The target was a phosphoesterase from Bacillota, possibly a single domain of the protein.

Target sequence: MSAEAISYVGILSDTHGYLNKIDEILAATADWPIELWLHAGDYGDDARYMAKLTNVPVIAVRGNNDRERPLEPREQLIPFKDTYIYMTHGDQFLPYNRIQEVLSLGESMGATLCVAGHSHHHCQYSDGHGLFINPGSPSLARDKSGGTFAVATYEDGFFTGRFYYLKEQPWEPPVIK

Starting minibinder sequence: QRPEFNLDLVIYVNDADGDDAAERRRRYERLAEEMLEFLERRGARLDRRRRRTRTFRIRIFFQ

Structure prediction before any mutation:
């Protein structure tokens, strides 16, 4: 009964060494019930930096601009509550196919949330079974947003995504009811 | 027989010293234990097509 709490996952990507954006996001969300931060690559060094500033575990993948021998794998399948999260940077897919290929691959492994980056364009897509999220870039957005990150909430077997825009602060955590 | 599917989970966690370091470590260890328990339950039943077993290694890097 009380185990039906909403779970929160923070999602960043393509921070490209702009550590001040990471500082800003982590400070503004410090009181949020985020249980896990994901970083979808470019750079894994930025995810290691994040881990020094929060008590929340950080999981990352490498991106196409990461250093020669990064610690991060190219993809991760992450157990989370009673499901999986699949994460990859996504640079191995053509732009037109990326969403569908990442969703199909992650769902074939049992994921209900699939995360990618690389394009610097925030977006989400649901096929009714799983949710794809690209958080965009907080620092080098290519979607004219001025910078974004995302939070996914997990409730009753489903993920719901929400984007946050650096130009539109202050922010409130998802589902404040 | 379990099919093989190797995954390396790489988790970064805060390594700051202080009064809450032990509680932080317990939280991370509990997370890893929950992940492993979940994987054991799901790993035996996940590959309905090819009888694959997922083998996970969880590596925690203290930052």
């Amino acid at each position: 009964m009380s185990a039906e709490a909403i779970s929160y996952v923070g999602i960043l990507s393509d921070t490209h060494g702009y550590l001040n954006k990471i500082d800003e996001i982590l400070a503004a969300t410090a009181d949020w019930p985020i249980e896990l931060w994901l970083h979808a690559g470019d750079y894994g060094d930025d995810a290691r930096y994040m881990a020094k500033l929060t008590n929340v575990p950080v999981i990352a993948v490498r991106g196409n601009n990461d250093r020669e021998r990064p610690l991060e794998p190219r993809e991760q399948l992450i157990p989370f509550k009673d499901t999986y999260i699949y994460m990859t940077h996504g640079d191995q897919f053509l732009p037109y196919n990326r969403i569908q290929e990442v969703l199909s691959l992650g769902e074939s492994m049992g994921a209900t949330l699939c995360v990618a980056g690389h394009s610097h364009h925030h977006c989400q897509y649901s096929d009714g079974h799983g949710l794809f999220i690209n958080p965009g870039s907080p620092s080098l957005a290519r979607d004219k947003s001025g910078g974004t990150f995302a939070v996914a909430t997990y409730e009753d077997g489903f993920f719901t995504g929400r984007f946050y825009y650096l130009k539109e602060q202050p922010w409130e955590p998802p589902v404040i009811k | 027989q379990r099919p093989e599917f190797n995954l390396d989970l790489v988790i970064y966690v805060n390594d700051a010293d202080g009064d809450d370091a032990a509680e932080r470590r317990r939280r991370y260890e509990r997370l890893a234990e929950e992940m492993l328990e979940f994987l054991e339950r799901r790993g035996a039943r996940l590959d309905r097509r090819r009888r694959r077993t997922r083998t996970f290694r969880i590596r925690i890097f203290f930052q």

All structures and changes in binding described here were predicted computationally, not measured.

The first design changed F to R at binder position 38, in the helix, where the ring had rested against target P79, D82, T83 and Y84. The mutation was predicted to stabilize the complex, and this design became the incumbent, the basis for further mutations. R38 still touched P79 and hydrogen-bonded to the target backbone at K81 and T83. Exposed carbonyls there probably suited arginine better than a nonpolar ring, although contacts elsewhere also shifted.

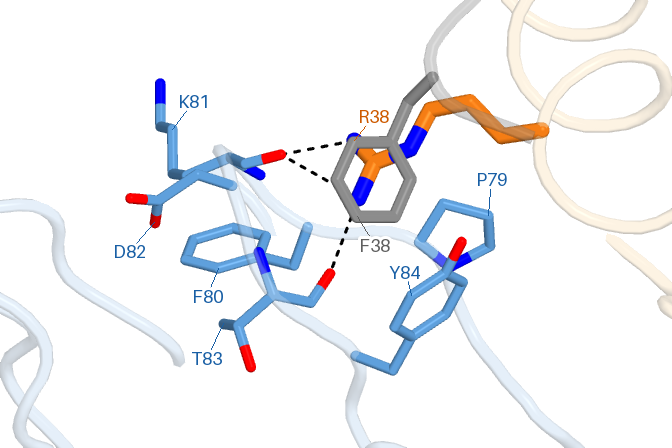
F to R at position 38 beside target P79 to Y84, with the old side chain gray, the new one orange and target residues blue. Each close-up shows one of several predicted models, with close polar atoms joined by dashes; the description keeps to bonds found in a majority of the models.

Next came L to S at position 9, R to L at 42 and R to G at 51. In the first strand, L9 had touched target I59 and Q76; helical R42 had met target Y84 and the M109 backbone; loop residue R51 had no stable partner. The predicted effect was positive, and all three were kept. S9 hydrogen-bonded to Q76, L42 lay against Y84, and G51 remained free. Either a polar partner for glutamine or a nonpolar one for tyrosine may have contributed, but no mutation was isolated.

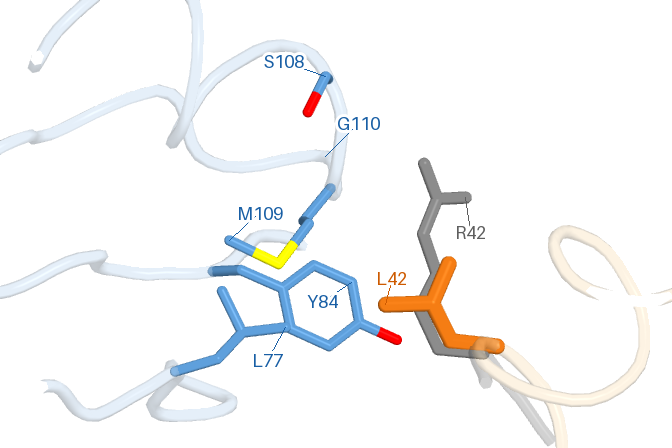
R to L at position 42, with target L77, Y84 and S108 to G110.

F to R at position 5 and R to E at 45 altered two residues lacking persistent target contacts. Predicted binding was essentially unchanged, so the incumbent stayed. R5 formed a salt bridge with target E75, while E45 found no partner. An exposed ion pair may barely repay the cost of shedding water.

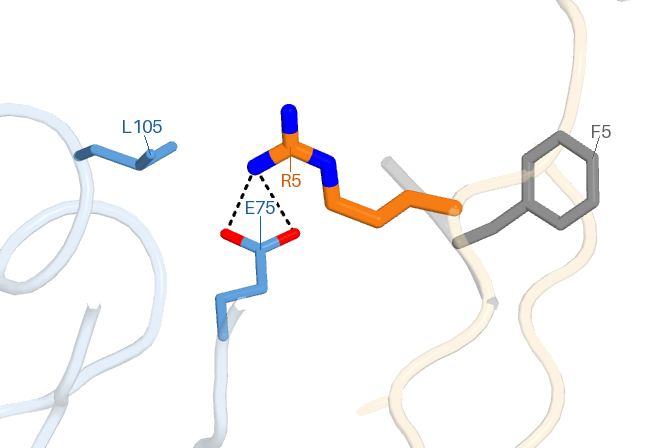
F to R at position 5, near target E75 and L105.

Another design combined I to N at position 11, N to E at 14 and Y to I at 28. Binder I11 and Y28 had contacted target I59 and P57, respectively, and N14 had hydrogen-bonded to the target backbone at A51, K52 and T54. The set was expected to hurt severely and was dropped. No reliable binding arrangement emerged. Plausible causes included lost nonpolar packing and the inability of a glutamate side chain to donate hydrogen bonds to carbonyls.

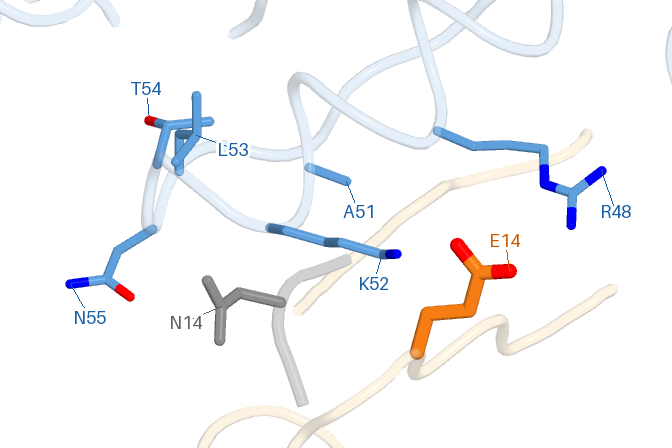
N to E at position 14, overlaid on the earlier pose, with target R48 and A51 to N55.

V to L at position 10 was paired with F to Y at 61. V10 had touched target P73 and bonded through its backbone to Q76, while F61, in the second strand, had met target L71. The predicted effect was neutral, and neither was retained. L10 kept the bond but leaned toward target L71 and E72, and Y61 added target R48. The larger side chains apparently fitted without net benefit.

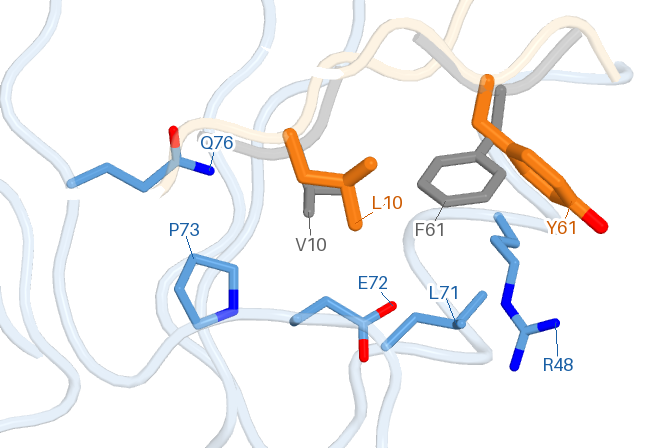
V to L at position 10 and F to Y at 61, with target R48, L71 to P73 and Q76.

F to M at position 61 and Q to N at 63 replaced residues touching target L71 and A51, respectively. This pair was predicted to destabilize the complex and was discarded. M61 only grazed L71, and although N63 bonded to the backbone of target R48, binder N14 lost its bond to A51. The new bond may not have compensated for these losses.

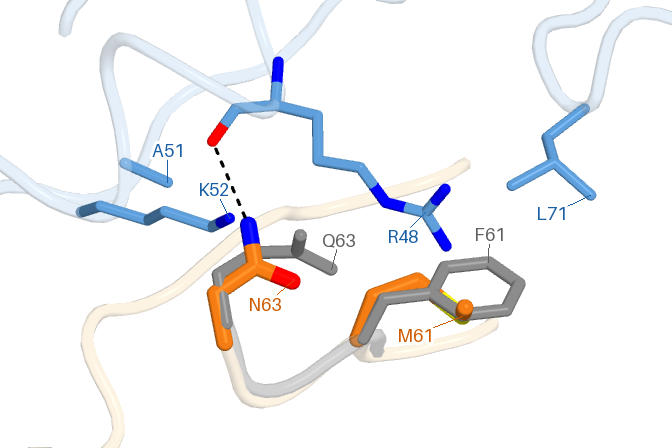
Q to N at position 63 and F to M at 61, with target R48, A51, K52 and L71.

A to K at position 16 lengthened a loop residue that had no regular target contact. It was expected neither to help nor to hurt, and was not kept. K16 hydrogen-bonded to target N55, but restraining a flexible lysine may have offset any gain.

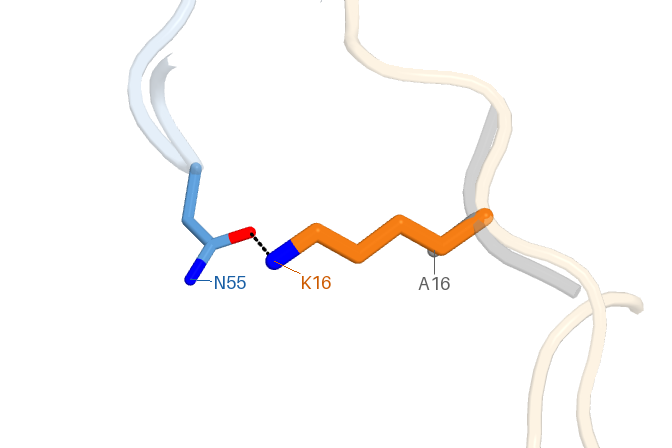
A to K at position 16, beside target N55.

F to R at position 5 returned alongside Q to V at 63. F5 had lacked a stable partner, and Q63 had touched target A51. Together they were expected to help, giving a new incumbent. R5 again paired with target E75, and V63 contacted target R48, A51 and K52. Valine favors strands and could suit the methyl group and aliphatic stems of this patch. The earlier neutral result with R5 hinted at a role for V63, but neither was tested alone.

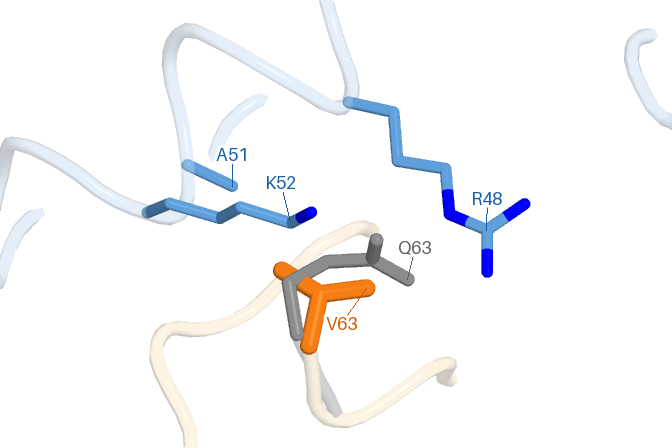
Q to V at position 63, with target R48, A51 and K52.

The following design introduced V to R at position 10 and Y to P at 12. V10 had contacted target E72, P73 and Q76. Y12 had lain against target A47 and R48, hydrogen-bonded to E72, and paired backbone to backbone with V58. The predicted effect was strongly negative, and the incumbent stood. Both positions lost their contacts and the binder shifted. Proline lacks an amide hydrogen and probably disrupted strand pairing, although arginine may also have contributed.

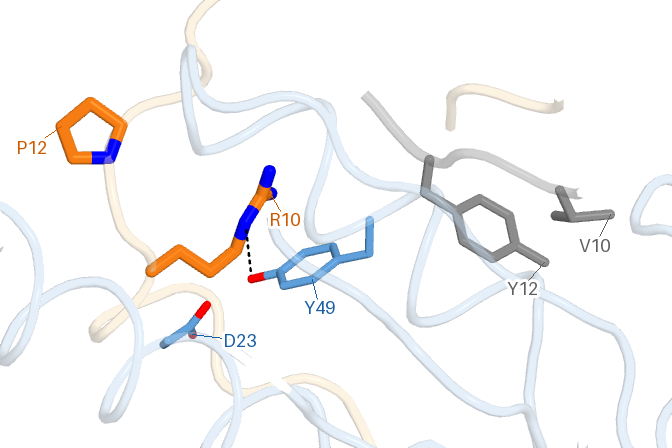
Y to P at position 12 and V to R at 10, with the old binder overlaid on the new pose near target D23 and Y49.

R to E at position 26 and F to Y at 62 involved residues with no lasting target contacts. Predicted stability hardly moved, and both were left behind. Neither replacement engaged the target, which probably explained the indifference.

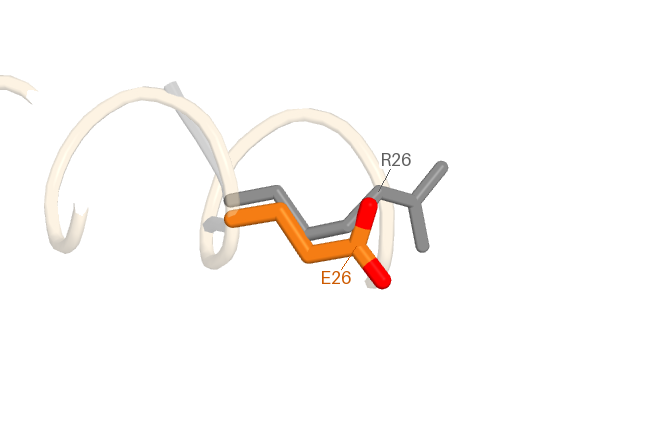
R to E at position 26, with no target residue close enough to show.

V to F at position 13, Y to R at 28 and F to H at 61 were then combined. V13 had brushed target A51 and P57, Y28 had rested on P57, and F61 on target L71. The design was predicted to destabilize the complex greatly and was rejected. F13 reached P57, but R28 exchanged that contact for a bond to the target N55 backbone, and H61 scarcely met L71. Losing either original aromatic contact could have been costly.

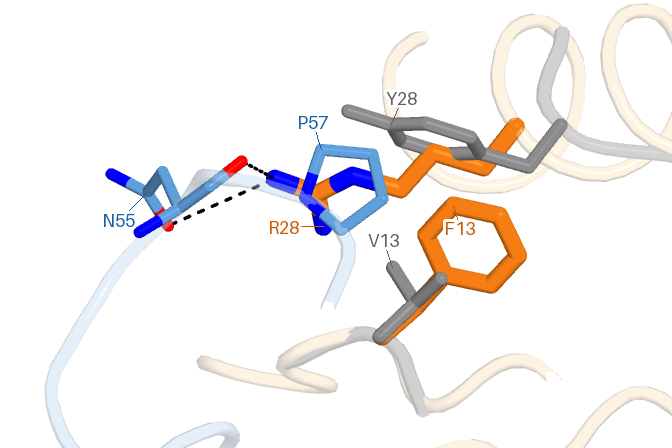
V to F at position 13 and Y to R at 28, with target N55 and P57.

Y to R at position 28 was also made alone, removing the ring that lay on target P57. It too was expected to hurt severely, so Y28 stayed. R28 made only marginal contact with target N55. This mutation thus sufficed for a large predicted loss, probably because arginine could not reproduce the fit of an aromatic face against proline.

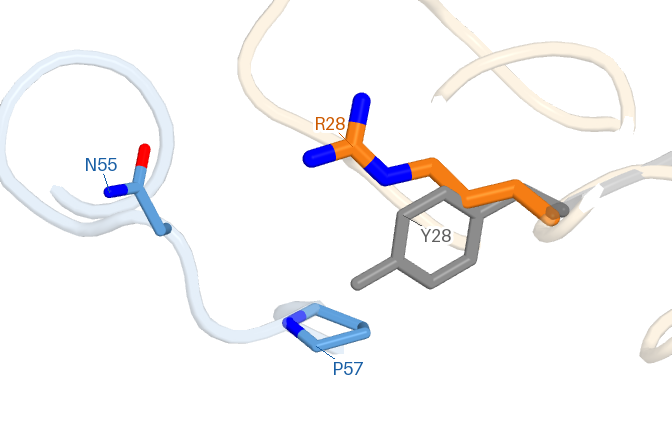
Y to R at position 28, near target N55 and P57.

A to L at position 32 enlarged a helix residue without a consistent target partner. The predicted effect was negative, and alanine was retained. L32 had no partner either, so interface contacts did not explain the result; crowding within the binder was one possibility.

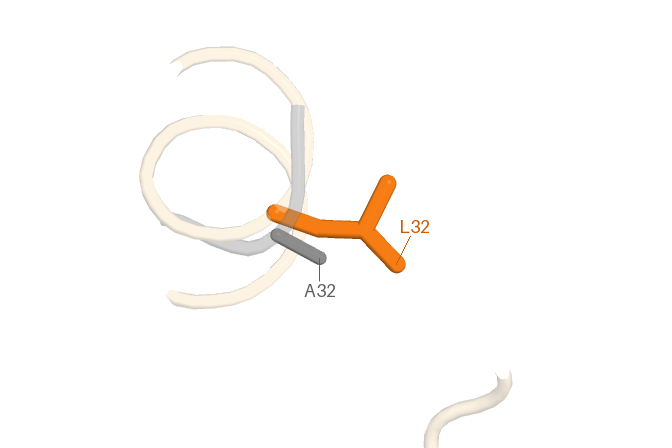
A to L at position 32, with no target residue in drawing range.

I to T at position 11 and L to F at 46 changed residues packed against target I59 and M109, respectively. The pair was expected to hurt and was not adopted. Both contacts persisted, F46 added target S108, and binder V10 gained a backbone bond to target A60. These contacts offered no clear explanation, though the smaller, more polar threonine may have covered I59 less well.

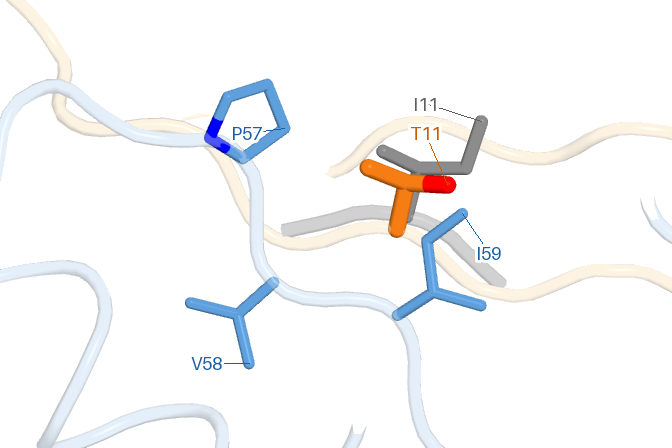
I to T at position 11, with target P57, V58 and I59.

In the second strand, R to L at position 54 accompanied R to S at 57. R54 had only skimmed target M109, and binder R57 had no stable target contact. The combination was predicted to stabilize the complex and became the incumbent. L54 settled against M109, while S57 remained unengaged. Leucine plausibly suited the nonpolar methionine better, although the two mutations were not separated.

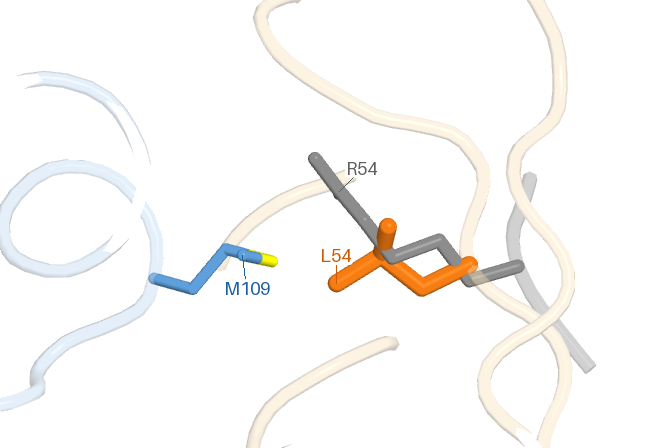
R to L at position 54, beside target M109.

A further design carried I to L at position 11, L to V at 46 and L to E at 54. I11 had contacted target I59, and both leucines had touched target M109. A large negative effect was predicted, and none was kept. L11 retained I59 and added target P57, but V46 and E54 both lost M109. Uncovering the methionine was a likely cause, though the altered shape at position 11 could also have mattered.

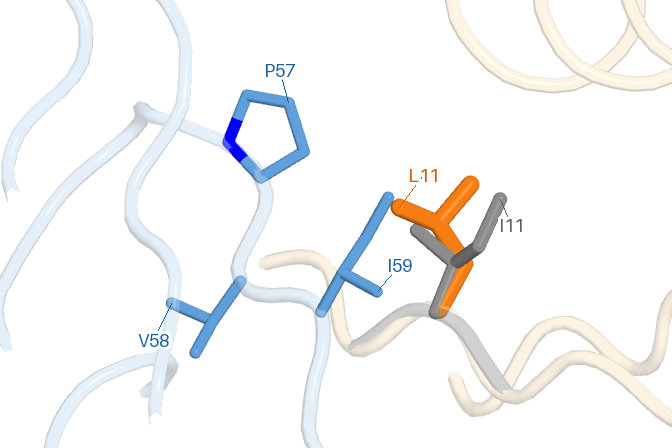
I to L at position 11, with target P57, V58 and I59.

R to Q at position 38 and L to F at 42 were tried with L to E at 54. R38 had touched target P79 and D82 and hydrogen-bonded to K81, T83 and Y84; L42 had met Y84, and L54 target M109. These mutations were predicted to destabilize the complex markedly, leaving the incumbent in place. Q38 kept only P79 and Y84, and E54 again lost M109, although F42 now reached it and target G110. Lost arginine bonds, added bulk or charge near methionine might each have contributed.

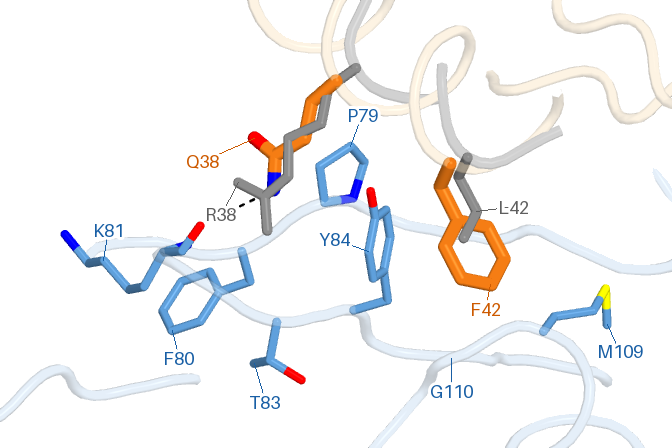
R to Q at position 38 and L to F at 42, with target P79 to K81, T83, Y84, M109 and G110.

The best design overall therefore carried R5, S9, R38, L42, G51, L54, S57 and V63. Its interface was modelled with confidence, and it was predicted to form a far more stable complex than the starting binder.

Final sequence: QRPERNLDSVIYVNDADGDDAAERRRRYERLAEEMLERLERLGARLDRRRGRTLTFSIRIFFV

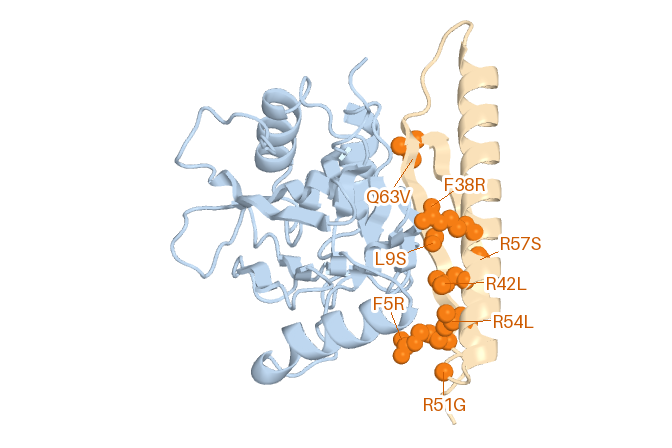
The final complex, with the target pale blue, the binder pale orange and side chains differing from the start as orange spheres.

Overall, the predictions favored a binder strand paired with the target backbone, with Y12 against target V58, isoleucine at position 11 against target I59, and a hydrogen-bond donor at 14 facing target A51 and K52. Single mutations gave the clearest support to tyrosine at 28, over target P57, and arginine at 38, beside the target K81 and T83 backbone. Combined mutations suggested leucines at 42, 46 and 54 around target Y84 and M109, a six-membered aromatic ring at 61 on target L71, and valine at 63 near target A51. They also accommodated binder R5 and S9 as polar partners for target E75 and Q76. The predictions disfavored arginine at 28 and added bulk at 32, along with designs containing proline at 12, polar residues at 11, or glutamate at 14 or 54, while extra polar contacts at the periphery offered little by themselves.